Student: How can a binder hold a mostly helical site where greasy side chains, which favor burial, lie beside charged ones, which need water or a partner?

The target is the bacterial ribonuclease VapC: MKYLVDTNIWLELLLEQDRAEAVRSFLGRCAGPDLALTEFSLYSIGLVITRLGQKALFASFVEDLFIMAGVRRIILEAEHLIRIPDTMSRFQLDFDDAYQYVAAETHDLVLVSFDADFDRTARGRMTPEQALEHLAGG

The starting binder is a nanobody: QVQLQESGGGLVQAGGSLRLSCAGSGRTSSISNMAWFRQAPGKEREFVSSISLLIGMTVYRDSVKGRFTIARDNAANAVYLQMNSLKPEDTAVYYCAAREQGTRKMYWGQGTQVTVSS

Co-folded model of the target and the binder:
């Protein structure tokens, strides 16, 4: 695993927002086992997509991502969850962002996110464009 | 209904290259994934490669990684399979397949023969 892909990246793609093609280009350059997302992100994606009446889209997403590509799923154990409040205070993150940060820290992953709030953290983040440039340069 | 048409098969010497194409027609707007399978005489059909039209990710059978590349045509419901460094064991009929979003129905082409001589 190399990259933890944040919830907003997946939603940009699934809702066909302005940066969806940049996301698709980044993902197309990655091997599935090098990518991860948290169960927290998956839950959030499921709520948004199914509330929009897009049940078939969610099912296809799960199939392509996990069954076909082998993208990794992360659940934080209790011993790591207890670090979330300190992470929230230390970097001025909300709970959602702090969860993702702790997951990236615990597994030594590069966080890929559109959320600039991660720029104030010790680990930072990459945008999909930055991650794609890094892959092309490497 | 979705119809798939393969092209680009043929005879090639070992070490050579071929590019297969698969064009879809009909109700293609609901296709979420496209793939290549192959079947050698006396063997079961086996997965070769796929591309998600939804997320853009590609998957390859281990034996073809680094030699084959699946890619999407941006302007069409078409995919290509670039096959490099071909080996005699790559000899098979190659089938294009498409999966419909929602129903998960699979559509299959009629196949194109690839023959790699030593």
């Amino acid at each position: 695993m190399k990259y933890l892909v944040d919830t907003n990246i997946w939603l940009e793609l699934l809702l066909e927002q302005d940066r969806a093609e940049a996301v698709r280009s980044f993902l197309g350059r990655c091997a599935g086992p090098d990518l991860a997302l948290t169960e927290f992100s998956l839950y959030s994606i499921g709520l948004v997509i199914t509330r929009l009446g897009q049940k078939a889209l969610f099912a296809s997403f799960v199939e392509d991502l996990f069954i076909m590509a082998g993208v990794r799923r992360i659940i934080l154990e209790a011993e790591h969850l207890i670090r979330i409040p300190d992470t929230m205070s230390r970097f001025q993150l909300d709970f959602d962002d702090a969860y993702q940060y702790v997951a990236a820290e615990t597994h030594d992953l590069v966080l890929v996110s559109f959320d600039a709030d991660f720029d104030r953290t010790a680990r930072g983040r990459m945008t999909p464009e930055q991650a794609l440039e890094h892959l092309a340069g490497g | 209904q979705v119809q798939l048409q393969e092209s680009g098969g043929g005879l090639v010497q070992a070490g050579g290259s071929l590019r297969l194409s698969c064009a879809g027609s009909g109700r293609t707007s609901s296709i979420s994934n496209m793939a290549w399978f192959r079947q050698a005489p006396g063997k079961e059909r086996e997965f070769v490669s796929s591309i998600s039209l939804l997320i853009g990710m590609t998957v390859y059978r281990d034996s073809v990684k680094g030699r084959f590349t699946i890619a999407r045509d941006n302007a069409a419901n078409a995919v290509y399979l670039q096959m490099n460094s071909l080996k005699p064991e790559d000899t098979a009929v190659y089938y294009c397949a498409a999966r419909e979003q929602g129903t998960r129905k699979m559509y299959w082409g009629q196949g194109t023969q690839v023959t790699v001589s030593s």

Tutor: We can approach that by mutating the binder. All structures and binding effects here are computed predictions, not measurements.

Student: Take leucine 53 to isoleucine, arginine 99 to tyrosine and glycine 102 to arginine. Arg99 forms a salt bridge with target Glu63; the others only graze the target. Is the predicted grip weaker or stronger?

Tutor: Weaker. Tyr99 hardly reaches Glu63, and Arg102 finds no steady partner. Losing the charge pair probably outweighs the new hydrogen bonds from binder Gln101.

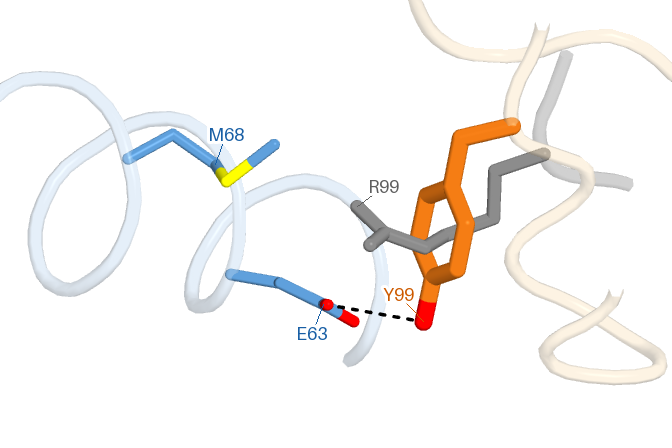
Arginine 99 to tyrosine, old side chain gray and new orange, with target Glu63 and Met68 in blue. These views use one predicted model apiece and draw its polar contacts as dashes; only those that persist from model to model count as bonds in the text.

Student: What is the impact of serine 50 to asparagine, glycine 56 to glutamine and valine 59 to serine? Val59 rests on target Met68 and Ala69; the others make glancing contact.

Tutor: Strongly negative, the predictions say. Asn50 meets Met68, Ser59 hydrogen-bonds to its backbone, and Gln56 meets target Arg24, which loses its bond to binder Leu54's backbone. Giving up valine's nonpolar packing may contribute.

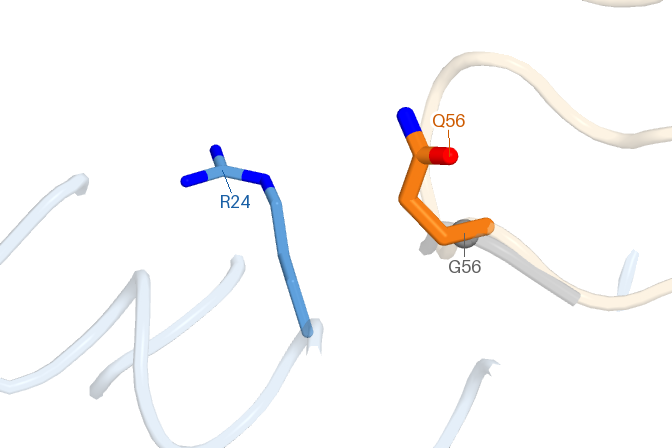
Glycine 56 to glutamine, beside target Arg24.

Student: Does the variant with methionine 57 to isoleucine and glutamine 101 to leucine bind more tightly? Met57 touches target Leu27, Leu35, Ala69 and Val71, and Gln101 touches target Ala56.

Tutor: Yes, it is predicted to, and it becomes the working design. Both keep their partners except Val71, though binder Leu54 leaves target Leu14 and Phe61. A less flexible residue at 57 or a greasier one at 101 may suit these nonpolar surfaces.

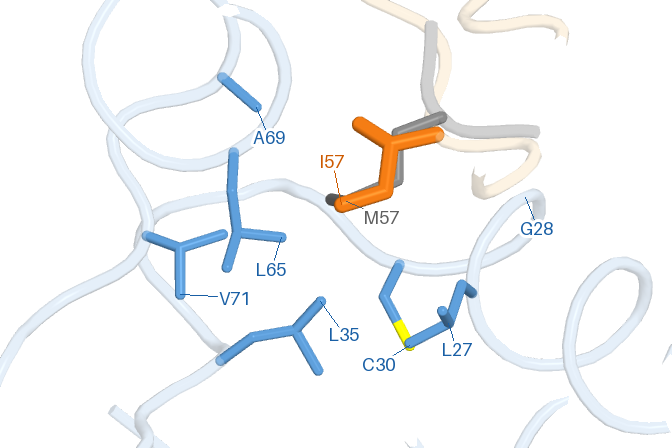
Methionine 57 to isoleucine, among target Leu27, Leu35, Ala69 and Val71.

Student: Do serine 32 to asparagine, valine 59 to threonine and leucine 101 to tyrosine weaken or strengthen that grip? On the target, Ser32 brushes Ser60 and Asp64, Val59 contacts Ala69, and Leu101 contacts Ala56.

Tutor: They weaken the modelled grip greatly. Asn32 and Tyr101 engage Ser60, but Thr59 loses Ala69, and binder Asn33 and Arg99 lose their bonds to Asp64, plausibly the greater cost.

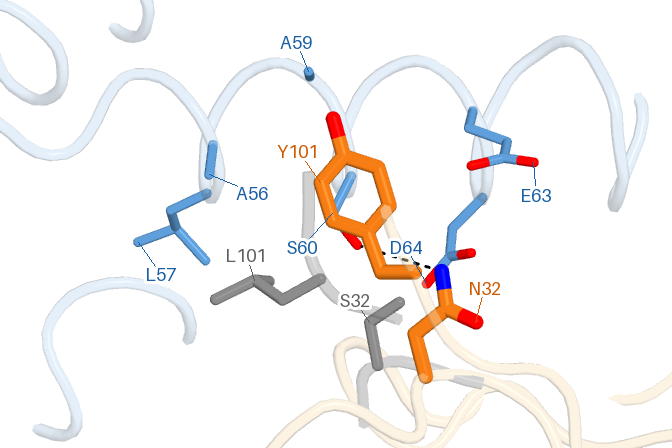
Leucine 101 to tyrosine and serine 32 to asparagine, near target Ala56, Ser60 and Asp64.

Student: How would you describe the impact of serine 52 to glycine with glycine 102 to valine? Ser52 hydrogen-bonds to target Asp64, and Gly102's backbone to target Ser60.

Tutor: Very negative, most likely. No reliable bound arrangement is predicted, so contacts cannot explain it. Removing the hydroxyl or crowding the loop could be responsible.

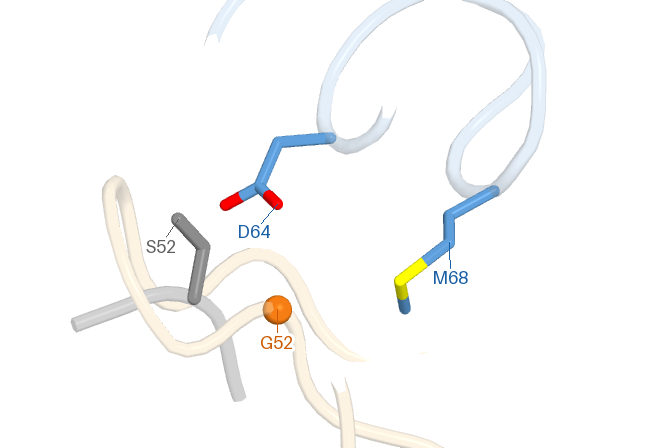
Serine 52 to glycine, near target Asp64 and Met68.

Student: Is binding tighter if serine 52 to glycine comes with leucine 54 to isoleucine and leucine 101 to tyrosine? Leu54 lies against target Leu57 and Ser60, its backbone bonding to target Arg24.

Tutor: No; predicted binding is far weaker. Ile54's backbone bonds to target Asp64 instead, and Tyr101 spreads over target Ala56, Ala59 and Ser60. Asp64 loses its hydrogen bonds from binder positions 33 and 52, a likely penalty.

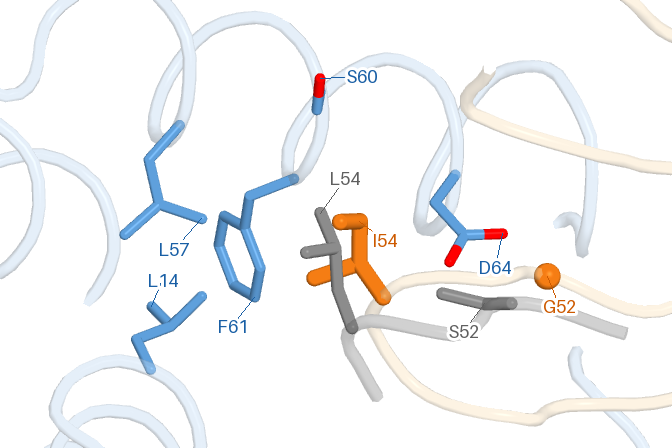
Leucine 54 to isoleucine and serine 52 to glycine, near target Leu57, Ser60 and Asp64.

Student: Do serine 32 to tyrosine, glycine 56 to aspartate and arginine 99 to lysine loosen or tighten the grip? The first two skim the target, while Arg99 engages its Glu63 and Asp64.

Tutor: They loosen the computed grip sharply. Tyr32 and Lys99 both bond to Glu63, but binder Ile57 loses target Leu27, and binder Gly102 loses target Ser60. Asp56, now against target Arg24, may displace its loop.

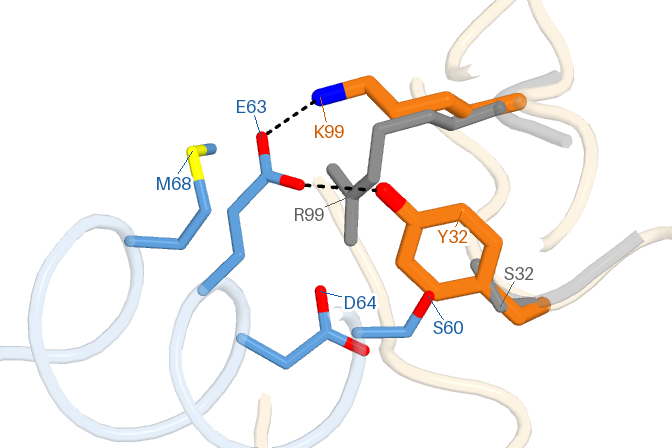
Serine 32 to tyrosine and arginine 99 to lysine, near target Ser60, Glu63 and Asp64.

Student: What is the effect of serine 32 to tyrosine, asparagine 33 to histidine and methionine 106 to arginine? Asn33 hydrogen-bonds to target Asp64; Met106 has no lasting contact.

Tutor: Negative, by prediction. Tyr32 and His33 merely graze Asp64, Arg106 stays unengaged, and binder Arg99 loses its salt bridge. Asp64 seems left short of partners.

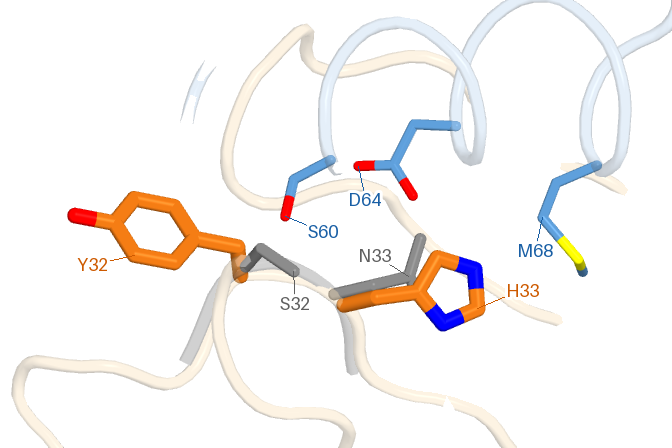
Serine 32 to tyrosine and asparagine 33 to histidine, near target Ser60, Asp64 and Met68.

Student: Does combining isoleucine 57 to alanine, leucine 101 to tyrosine and glycine 102 to alanine tighten binding? Ile57 covers target Leu27, Leu35 and Ala69; the others contact target Ala56 and Ser60.

Tutor: No; expected binding is much weaker, with no trustworthy complex to inspect. Alanine may be too small for the patch under 57, but the mutations cannot be separated.

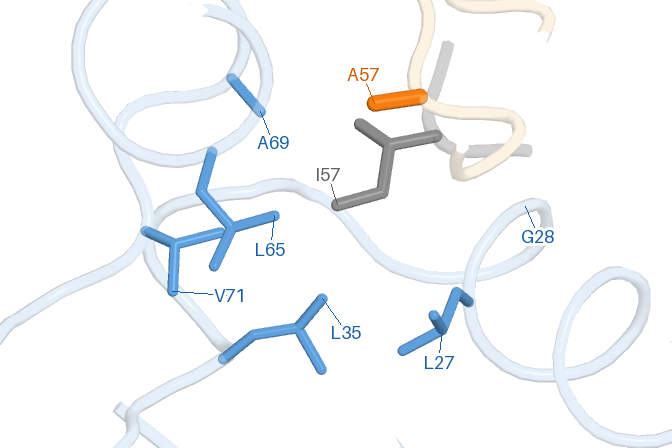
Isoleucine 57 to alanine, among target Leu27, Leu35 and Ala69.

Student: Do serine 50 to alanine, leucine 53 to tyrosine and arginine 99 to glutamate weaken or strengthen the hold? Ser50 brushes target Met68, Leu53 brushes target Arg24, and Arg99 pairs with target Asp64.

Tutor: They weaken the predicted hold severely, and no convincing placement emerges. Repulsion between Glu99 and the target's acids is a reasonable guess.

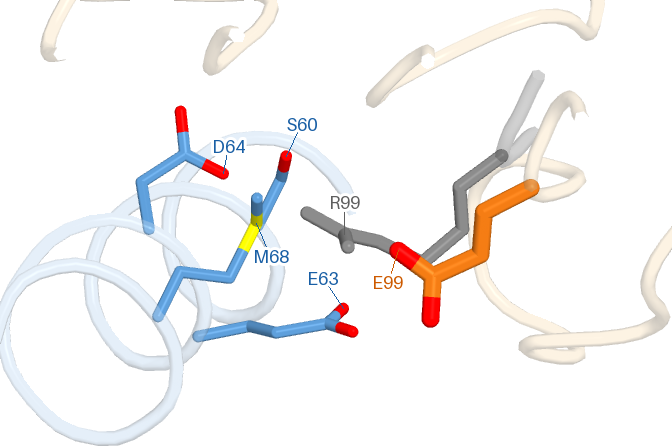
Arginine 99 to glutamate, near target Glu63 and Asp64.

Student: How do asparagine 33 to aspartate and leucine 101 to tryptophan affect binding? The old residues contact target Asp64 and Ala56, respectively.

Tutor: Very negatively, in the model. Trp101 settles against target Leu57 and Ser60, but Asp33 puts a negative charge beside Asp64, probably turning attraction into repulsion.

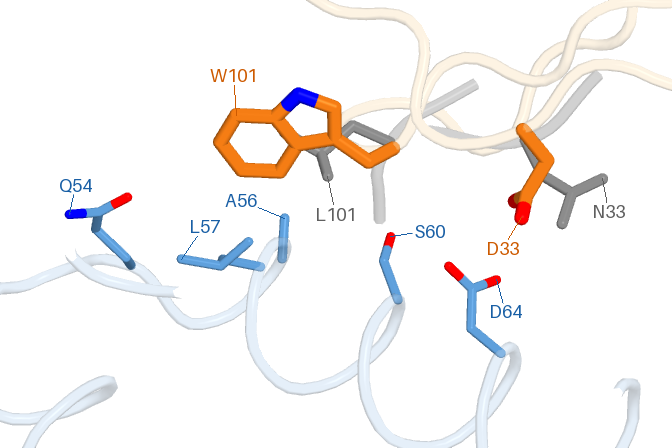
Leucine 101 to tryptophan and asparagine 33 to aspartate, near target Leu57, Ser60 and Asp64.

Student: Is binding tighter with asparagine 33 to arginine, leucine 53 to phenylalanine and glutamate 100 to glycine? On the target, Asn33 bonds to Asp64, Leu53 skims Arg24, and Glu100 skims Ser60.

Tutor: No, predicted binding is essentially unchanged, so the working design stays. Arg33 forms salt bridges with target Glu63 and Asp64 and leans on target Met68, but binder Arg99 and Arg104 lose their bridges. Gains and losses may cancel.

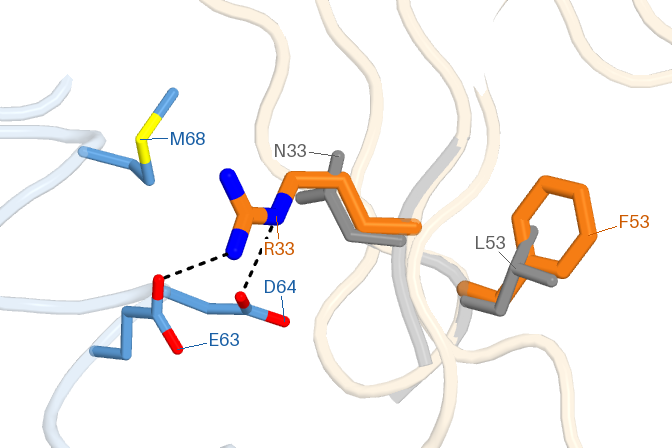
Asparagine 33 to arginine and leucine 53 to phenylalanine, with target Glu63, Asp64 and Met68.

Student: Suppose asparagine 33 to arginine and leucine 53 to phenylalanine come instead with leucine 54 to isoleucine, where Leu54 contacts target Arg24, Leu57 and Ser60. Weaker grip or stronger?

Tutor: Stronger, as computed, and this becomes the working design. Ile54 keeps those contacts, Phe53 stays peripheral, and Arg33 bridges both acids, now without costing binder Arg104 its bridge. Either Ile54 or retaining binder Glu100 could explain the difference from the previous variant.

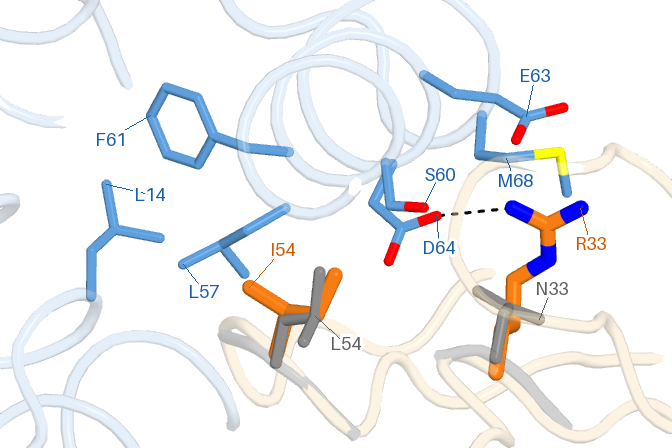
Leucine 54 to isoleucine and asparagine 33 to arginine, near target Leu57, Glu63 and Asp64.

Student: What impact do isoleucine 54 to threonine and arginine 104 to lysine have? Ile54 has the contacts just described, and Arg104's contact with target Glu63 is only marginal.

Tutor: A negative one is expected. Thr54 hydrogen-bonds to target Ser60 but gives up target Leu57 and Arg24, and Lys104 has no stable partner. Position 54 appears to prefer nonpolar bulk.

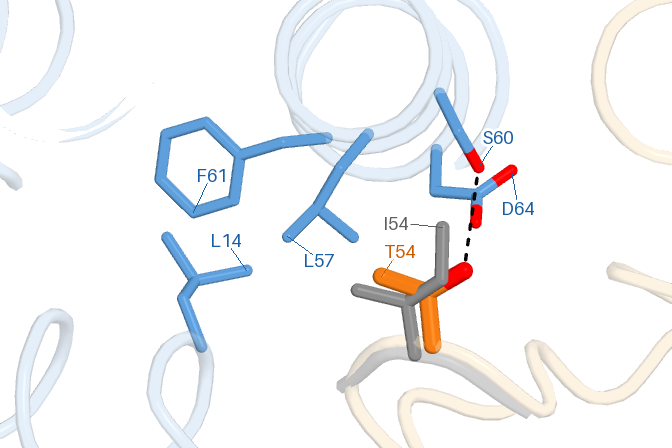
Isoleucine 54 to threonine, near target Leu57, Ser60 and Phe61.

Student: Do threonine 58 to serine, arginine 104 to glycine and lysine 105 to tyrosine give tighter binding? Thr58 grazes target Gly28, Arg104 grazes target Glu63, and Lys105 is unengaged.

Tutor: No, modelled binding is about the same, and they are not kept. None of the new residues holds the target steadily, suggesting these positions contribute little.

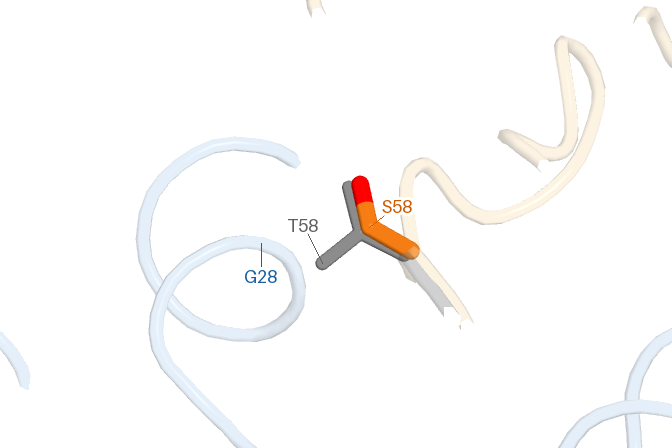
Threonine 58 to serine, near target Gly28.

Student: Does threonine 58 to serine, with leucine 101 to methionine and methionine 106 to aspartate, weaken or strengthen the grip? Only Leu101 has firm contact, with target Ala56.

Tutor: It strengthens the predicted grip, and all three are kept. Met101 reaches target Leu57 as well as Ala56, while binder Ile54 gains target Phe61 and loses its bond to target Arg24. Ser58 and Asp106 make no steady contact, so methionine's flexible reach is a plausible but unisolated cause.

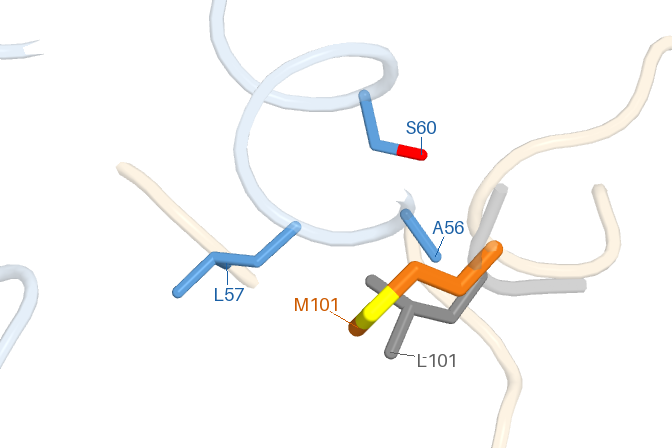
Leucine 101 to methionine, near target Ala56, Leu57 and Ser60.

Student: Which design is best overall?

Tutor: That one, with a confidently modelled interface and far better predicted binding than the start: QVQLQESGGGLVQAGGSLRLSCAGSGRTSSISRMAWFRQAPGKEREFVSSISFIIGISVYRDSVKGRFTIARDNAANAVYLQMNSLKPEDTAVYYCAAREMGTRKDYWGQGTQVTVSS

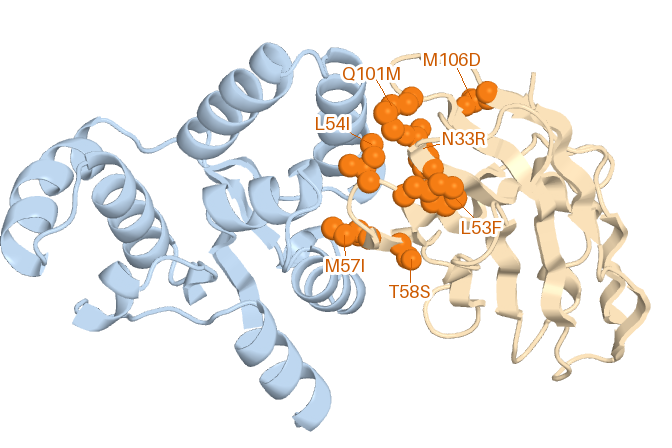
The final complex, target pale blue and binder pale orange, with side chains changed from the start as orange spheres.

Student: So what does this target want from a binder?

Tutor: The predictions favor hydrogen-bond donors and positive charge facing target Glu63 and Asp64, supplied by binder Arg33, Ser52 and Arg99. Around these they favor nonpolar side chains: binder Ile54 and Ile55 around target Phe61, Ile57 and Val59 around target Ala69, Phe47 on target Met68, and Met101 on target Ala56 and Leu57. Binder Gly102 offers its backbone to target Ser60.

Because mutations come in groups, the cautions are inferences. The predictions disfavor acids at binder positions 33 and 99, losing the hydroxyl at 52, small polar residues at 54 and 59, alanine at 57, aromatics at 101, and replacing the glycines at 56 and 102.